# Side-chain substitutions in an antibody Fv modelled against 7-cyano-7-deazaguanine reductase

The target was a bacterial NADPH-dependent 7-cyano-7-deazaguanine reductase, an enzyme of queuosine biosynthesis. The site centred on a helical stretch presenting lysines alongside aromatic and aliphatic side chains, flanked by a loop and the amino terminus.

Target sequence: MIETFLNPNPERDYVIHCECAEFTCLCPKTGQPDFATIHTSYIPDKKCFELKSYKIYLWSYRNEGAFHEKVTNQILNDLVSAVEPRWMEVRAVFNIRGGITTTITATHGNKPI

Starting Fv: VH: EVQLVESGGGLIQPGGSLRLSCVVSGFTVSKYFMSWIRQAPGKGLEWVSVIFLSGSTNYADSVKGRFTISRDSSQNTLYLQMNSLRAEDTAVYYCARLSGTKMAWGQGTLVTVSS VL: DIQMTQSPSPLSASVGDRVTITCQASQDIDDILNWYQQKPGKAPKLLIHDADILEAGVPSRFSGSGSGTDFTFTISSLQPEDIATYYCQQIEDFPFTFGGGTKVEIK

The two are predicted to dock like this:
Amino acid sequence: MIETFLNPNPERDYVIHCECAEFTCLCPKTGQPDFATIHTSYIPDKKCFELKSYKIYLWSYRNEGAFHEKVTNQILNDLVSAVEPRWMEVRAVFNIRGGITTTITATHGNKPI
Amino acid sequence: EVQLVESGGGLIQPGGSLRLSCVVSGFTVSKYFMSWIRQAPGKGLEWVSVIFLSGSTNYADSVKGRFTISRDSSQNTLYLQMNSLRAEDTAVYYCARLSGTKMAWGQGTLVTVSS
Amino acid sequence: DIQMTQSPSPLSASVGDRVTITCQASQDIDDILNWYQQKPGKAPKLLIHDADILEAGVPSRFSGSGSGTDFTFTISSLQPEDIATYYCQQIEDFPFTFGGGTKVEIK
């Protein structure tokens, strides 16, 4: 699903940061939309992910009823499986609900820098 | 090599049921968005259903409640269970894989709903 | 749902003519639009993805342009083997809807 291309700079560690400000999924109990900003930061090994497919992948969650903690970890697992990075972090910042803002951070690998 | 092979089409009476299969190779069925798309004789292409990576599903309004998309990762197969078939369901049914913005298509299987 | 309106349908032209097909989306789809060629009895064949990028092996007489809501598919010099029905499809948002199709015939 997530398309990749060869890392043009495999000889050095560098951080790629992608931000999806309009992420939406559904509350599994009420069916109401939950809104978030998804921050994906990674150090590529052999591959980088292609941004249009990343966008479509994240938008597929609009119809997904899932807990915020599950969604954040699922995004990390799917991106890691596709890109095989040296390090990756997915940080989801969910909009305030019931007076509480939730931020969930999921990490893969050890950050070499 | 990516391959999608549909089967299970045939002639069925209105109100009947039919199950389509799509055996895929060159990729894992659960790692992509998988869809059914149909085309009535002499007509355009119509999206029917999708199953997402998570296993959640969606359907065109014309088939909602009657059709069920599913997959079996152990057999690398996509399915479409079609119940309460109507004459307007007559079409060639294509199995399709979405990767990024590109679709890969099977050759289709014909379903004819006629008395 | 995003509605895709395709015109003309049908279209008759002579060999060597420039053929133009348009596709209009009911809302902004950026450039996430594909063009397909379908010959009778065959599955659709992807010619152009992301509005203007030709698939490998597709002849250079085929081209696409546009972004937002208005998209154009062009055959610069129609050949006999280009007799087919052409479809646009948006991949911006689910459901990934198709245009109604344009049947291209040689007069």

Binder residues are prefixed HC (heavy chain) or LC (light chain) and numbered sequentially along each chain; unprefixed residues belong to the target. Each candidate was built from, and compared with, the best design so far, termed the reference. All structures and effects on binding were computational predictions rather than measurements.

## 1. HC T101→E and LC D50→P

HC T101, in CDR-H3, grazed target K52 and I56, while LC D50, in CDR-L2, packed against K52 and formed a salt bridge with it. The binder carrying HC T101→E and LC D50→P was predicted to underperform the starting design by a wide margin. No reliable pose emerged. Proline cannot pair with lysine, and glutamate may have suited the neighbourhood of I56 poorly, but their effects could not be separated.

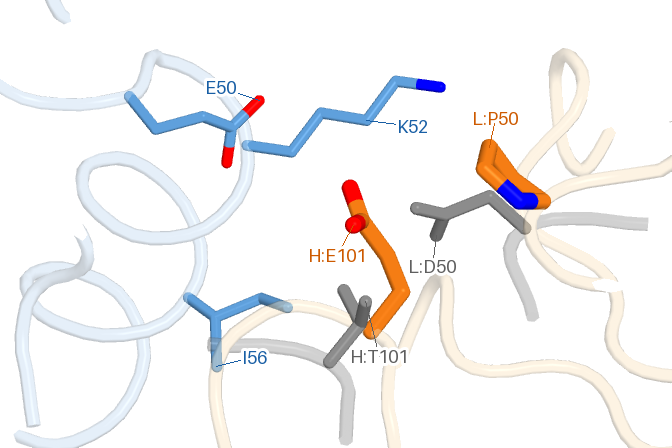
HC T101→E and LC D50→P near target E50, K52 and I56, with old side chains gray, new ones orange and target residues blue. Each close-up shows one of several predicted models, with close polar atoms joined by dashes; the text follows the consensus of the predictions, so the two can differ.

## 2. HC S54→Y and HC S56→R

Both CDR-H2 serines hydrogen-bonded to target E64. Introducing HC S54→Y and HC S56→R produced essentially no shift in predicted binding, and neither was retained. The tyrosine packed on Q74 and hydrogen-bonded to D78; the arginine lay against N63 and E64 and bonded to the N63 backbone. HC F52 also met N63. These gains may simply have offset the lost serine bonds.

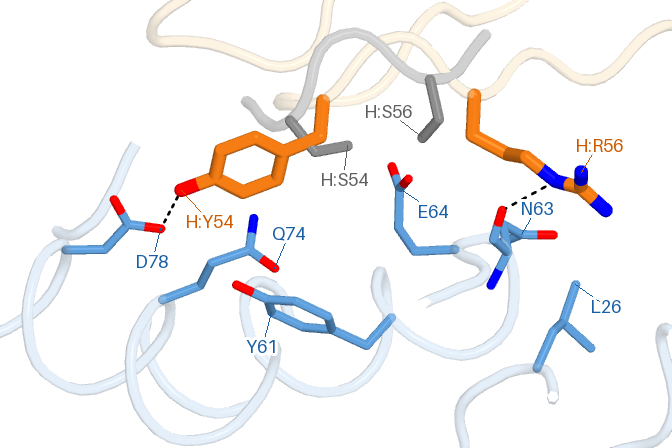
HC S54→Y and HC S56→R near target N63, E64, Q74 and D78.

## 3. LC I91→L

LC I91, in CDR-L3, made only marginal contact with target I56. For LC I91→L, the computed result was a regression from the reference. The complex could not be modelled with confidence, and so slight a contact did not explain why. The branching of isoleucine may have helped to shape the loop.

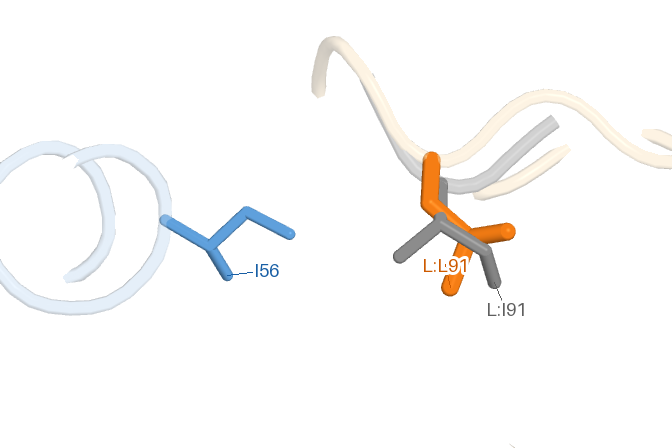
LC I91→L beside target I56.

## 4. LC D50→W and LC D93→Y

LC D50 formed a salt bridge with target K52, as did LC D93, in CDR-L3, with R62. The candidate bearing LC D50→W and LC D93→Y was predicted to bind far less well than the reference. Its placement was uncertain. Exchanging carboxylates for bulky rings probably sacrificed charge complementarity, although neither substitution was tested alone.

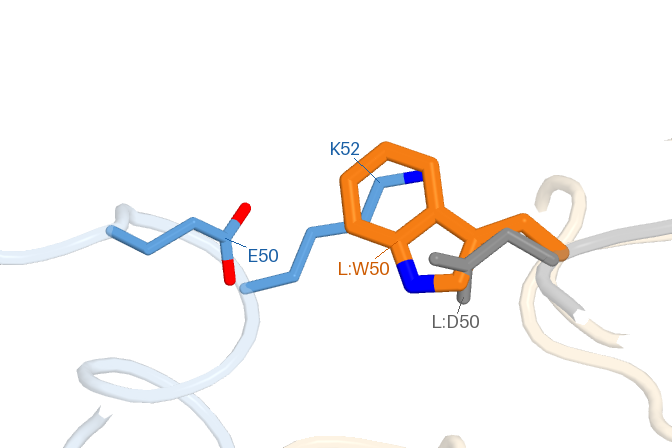
LC D50→W near target E50 and K52.

## 5. LC D50→N and LC I91→M

The same aspartate paired with target K52, and LC I91 lay at the fringe of I56. Introducing LC D50→N and LC I91→M brought a steep decline in predicted binding, again without a dependable pose. Asparagine keeps the size of aspartate but not its charge, so the loss was consistent with K52 needing an acidic partner. The methionine may also have contributed, given the sensitivity of its position in candidate 3.

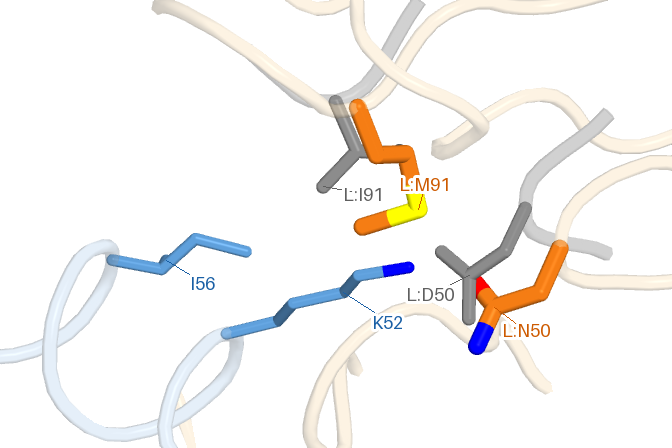
LC D50→N and LC I91→M near target K52 and I56.

## 6. HC S54→Y

HC S54 hydrogen-bonded to target E64. For HC S54→Y alone, the modelled outcome was an improvement, and this candidate became the reference. The ring packed on S60, Y61 and Q74 while the tyrosine hydrogen-bonded to D78. HC F33 gained contact with I56 and W59, and HC F52 with W59, although the bonds from HC K31 to M1 and HC S99 to E3 were lost.

Tyrosine probably suited this position because it offered both a broad packing surface and a hydroxyl at long reach. By comparison, the arginine of candidate 2 appeared to have cancelled that benefit.

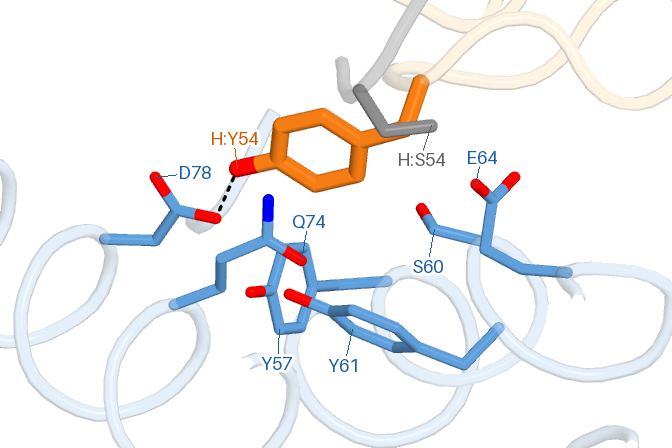
HC S54→Y among target S60, Y61, E64, Q74 and D78.

## 7. HC N58→L and LC I32→F

HC N58, in CDR-H2, brushed target N63, and LC I32, in CDR-L1, packed on K52. The binder with HC N58→L and LC I32→F was predicted to outperform the reference, and both substitutions were carried forward. The leucine remained peripheral, whereas the phenylalanine spanned K52, K55 and I56; HC T101 now also packed on K52. Lysine has a long hydrocarbon stem against which a ring can rest, making the phenylalanine the likelier contributor, though it was never isolated.

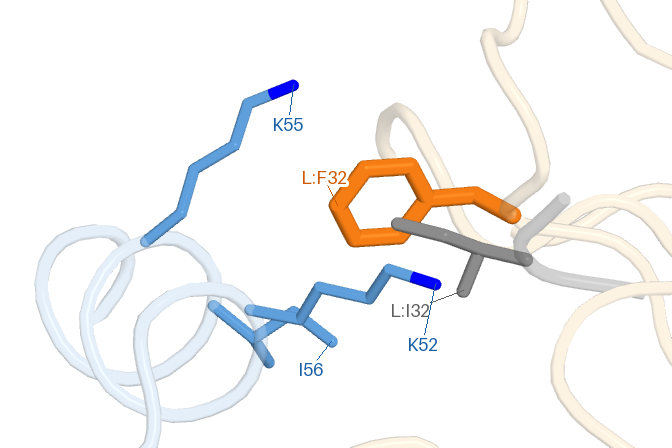
LC I32→F against target K52, K55 and I56.

## 8. HC G100→S and LC E92→L

HC G100, in CDR-H3, made a backbone-to-backbone hydrogen bond with target M1, and LC E92, in CDR-L3, a salt bridge with K55. Introducing HC G100→S and LC E92→L caused a large fall in computed binding. The serine packed on E3 and bonded to E50 instead, while the leucine scarcely reached K55 or W59. HC F33 lost Y57 and W59, and HC F52 lost W59, suggesting that the disturbance had spread to the aromatic core.

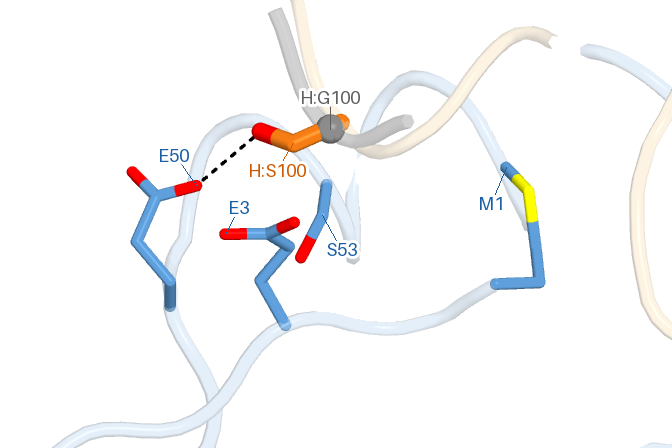
HC G100→S near target M1, E3, E50 and S53.

## 9. HC G100→S

HC G100 held target M1 through its backbone. For HC G100→S alone, the prediction was a regression, though milder than in candidate 8. The serine bonded to E50 and packed on E3 and S53, HC L58 met N63, and LC D93 paired with R62. However, the M1 bond disappeared, as did the packing of HC L98 on M1. Glycine probably allowed a close approach to the terminus that the new contacts could not replace.

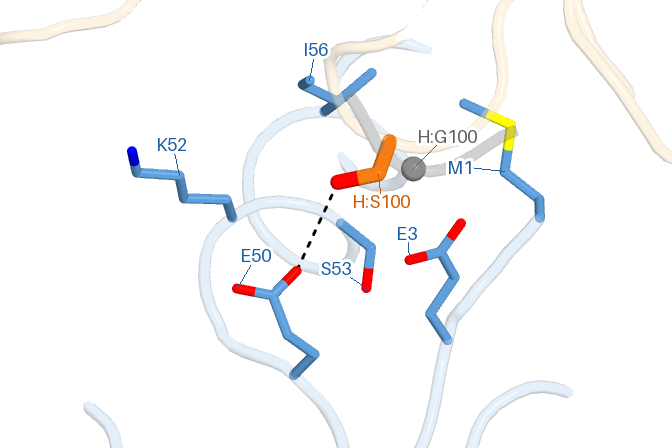
HC G100→S near target M1, E3, E50, K52 and S53.

## 10. LC D50→E and LC E92→L

LC D50 and LC E92 formed salt bridges with target K52 and K55, respectively. The candidate carrying LC D50→E and LC E92→L was expected to bind less well than the reference. The longer glutamate kept the K52 bridge but approached the like charge of target E50, and the leucine only skimmed W59. CDR-H2 gained contacts with N63, while HC F33 lost I56, Y57 and W59. Charge repulsion, the loss of a partner for K55, or both may have been responsible.

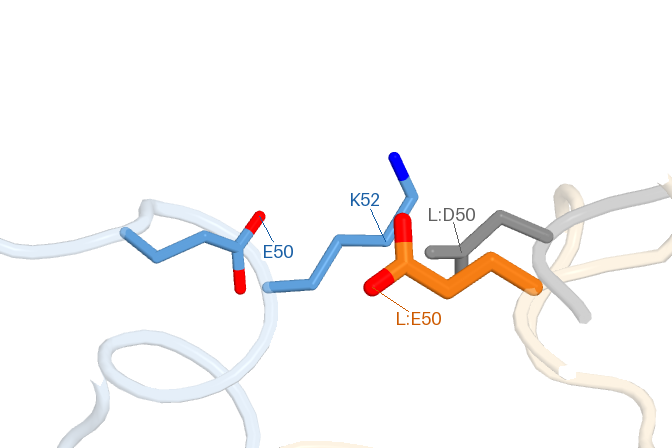
LC D50→E near target E50 and K52.

## 11. LC E92→Q

LC E92 paired with the charge of target K55. Introducing LC E92→Q left predicted binding about level, and the reference was kept. Glutamine hydrogen-bonded to K55, with backbone bonding also involved. Set beside the leucine candidates, this suggested that K55 needed a polar partner but not necessarily a charged one.

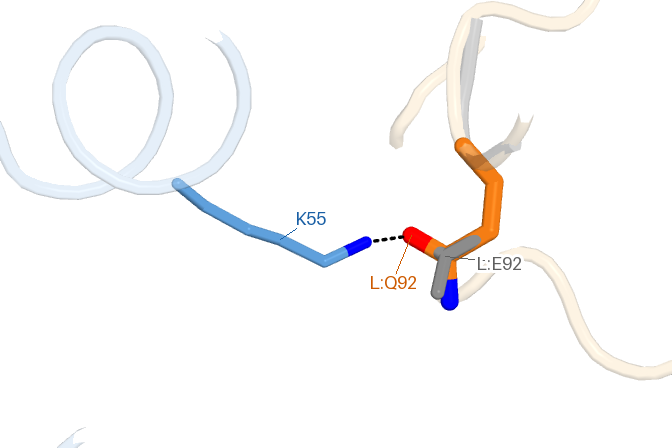
LC E92→Q beside target K55.

## 12. HC L58→H and HC L98→F

HC L58 lightly touched target N63, and HC L98, in CDR-H3, packed on M1. For HC L58→H and HC L98→F, the computed outcome was a step down from the reference. The histidine stayed marginal, the phenylalanine barely met M1, and HC Y54 lost S60. A rigid ring may have fitted the methionine less well than leucine, although the histidine could not be excluded as a cause.

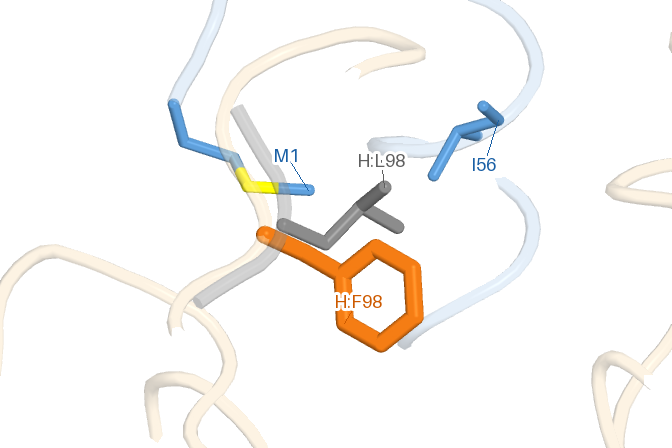
HC L98→F near target M1 and I56.

## 13. HC Y54→R and LC F94→Y

HC Y54 packed on target S60, Y61 and Q74 and bonded to D78; LC F94, in CDR-L3, packed on W59. The binder with HC Y54→R and LC F94→Y was predicted to fall far short of the reference. The arginine bonded to Y61 and lay against Y61, E64 and Q74, but did not engage D78. The new tyrosine left W59 and merely brushed R62. HC F33 and HC F52 also lost W59, and HC F33 lost Y57, so weakened aromatic packing was a plausible cause.

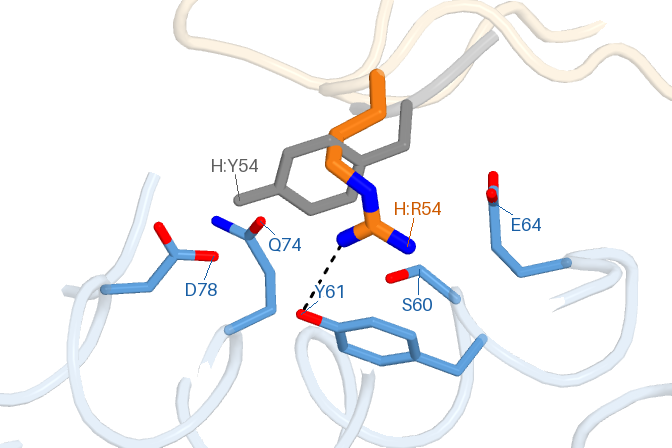
HC Y54→R among target S60, Y61, E64, Q74 and D78.

## 14. HC F52→G and HC Y54→N

In CDR-H2, HC F52 rested on target W59 and S60, while HC Y54 covered S60, Y61 and Q74 and bonded to D78. Introducing HC F52→G and HC Y54→N led to a sharp drop in predicted binding. No credible pose was obtained. Removing both rings presumably stripped the loop of much of its packing surface.

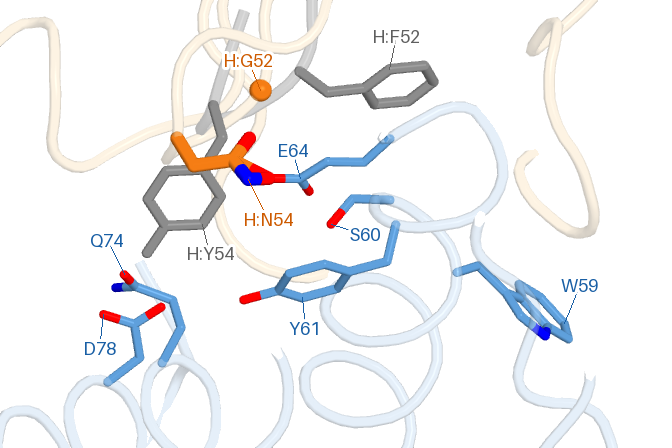
HC F52→G and HC Y54→N near target W59, S60, Y61, Q74 and D78.

## 15. HC L53→V and LC F32→Y

HC L53, in CDR-H2, packed on target M1 and Y57, and LC F32 on K52, K55 and I56. For HC L53→V and LC F32→Y, the modelled result was a major regression. The shorter valine only grazed M1 and S60, and the tyrosine kept the lysines but lost I56. HC L98 also left M1, although LC D93 paired with R62. Reduced hydrophobic contact at either position could have accounted for the decline.

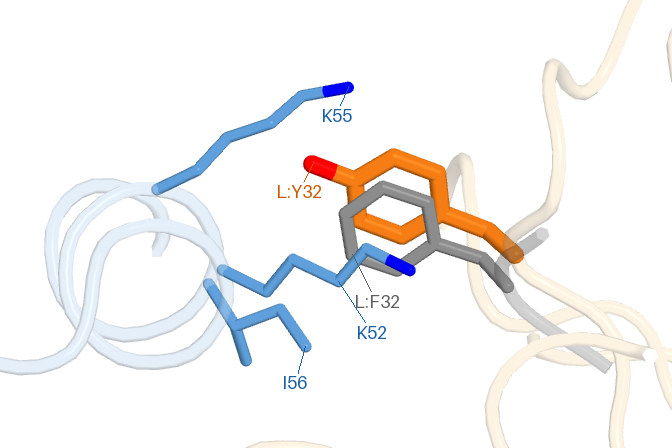
LC F32→Y near target K52, K55 and I56.

## 16. HC G100→R and LC F32→H

HC G100 bonded to the backbone of target M1, and LC F32 lay across K52, K55 and I56. The candidate bearing HC G100→R and LC F32→H was predicted to underperform the reference severely. It yielded no trustworthy pose. Arginine probably crowded a position where even serine was unfavorable, and histidine offered a smaller, more polar ring.

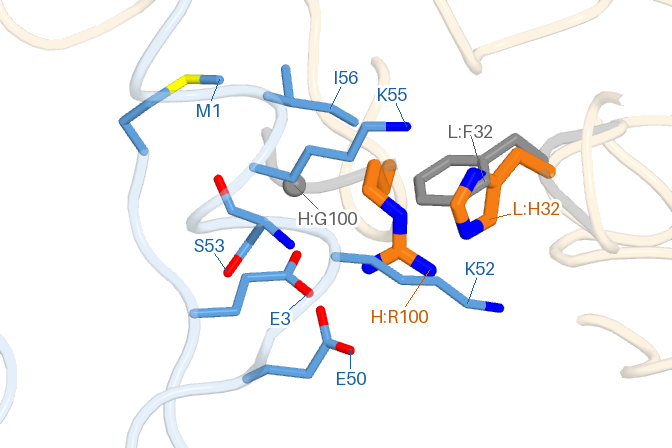
HC G100→R and LC F32→H laid onto the reference pose, near target M1, E3, K52, K55 and I56.

## The final design and the preferences of the site

The best design was candidate 7, combining HC S54→Y, HC N58→L and LC I32→F. It was predicted to bind far better than the starting Fv, with moderate confidence in the modelled interface.

Final Fv: VH: EVQLVESGGGLIQPGGSLRLSCVVSGFTVSKYFMSWIRQAPGKGLEWVSVIFLYGSTLYADSVKGRFTISRDSSQNTLYLQMNSLRAEDTAVYYCARLSGTKMAWGQGTLVTVSS VL: DIQMTQSPSPLSASVGDRVTITCQASQDIDDFLNWYQQKPGKAPKLLIHDADILEAGVPSRFSGSGSGTDFTFTISSLQPEDIATYYCQQIEDFPFTFGGGTKVEIK

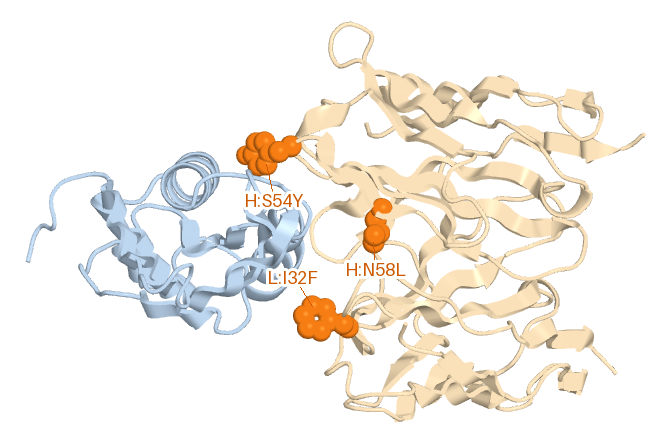
The final complex, with the target pale blue, the binder pale orange and side chains differing from the start as orange spheres.

The predictions favored an aromatic core, with HC F33, HC F52 and LC F94 around target W59 and tyrosine at HC 54 reaching Y61, Q74 and D78. At M1, they favored glycine at HC 100, with leucines at HC 53 and HC 98. The lysines were best served by phenylalanine at LC 32, aspartates at LC 31 and LC 50 for K52, and glutamate or glutamine at LC 92 for K55.

Although many substitutions were assessed only in pairs, the predictions argued against adding a side chain at HC 100, replacing LC I91, neutralizing or lengthening LC D50, placing leucine opposite K55, or trading the core's hydrophobic packing for polar contacts at its edge.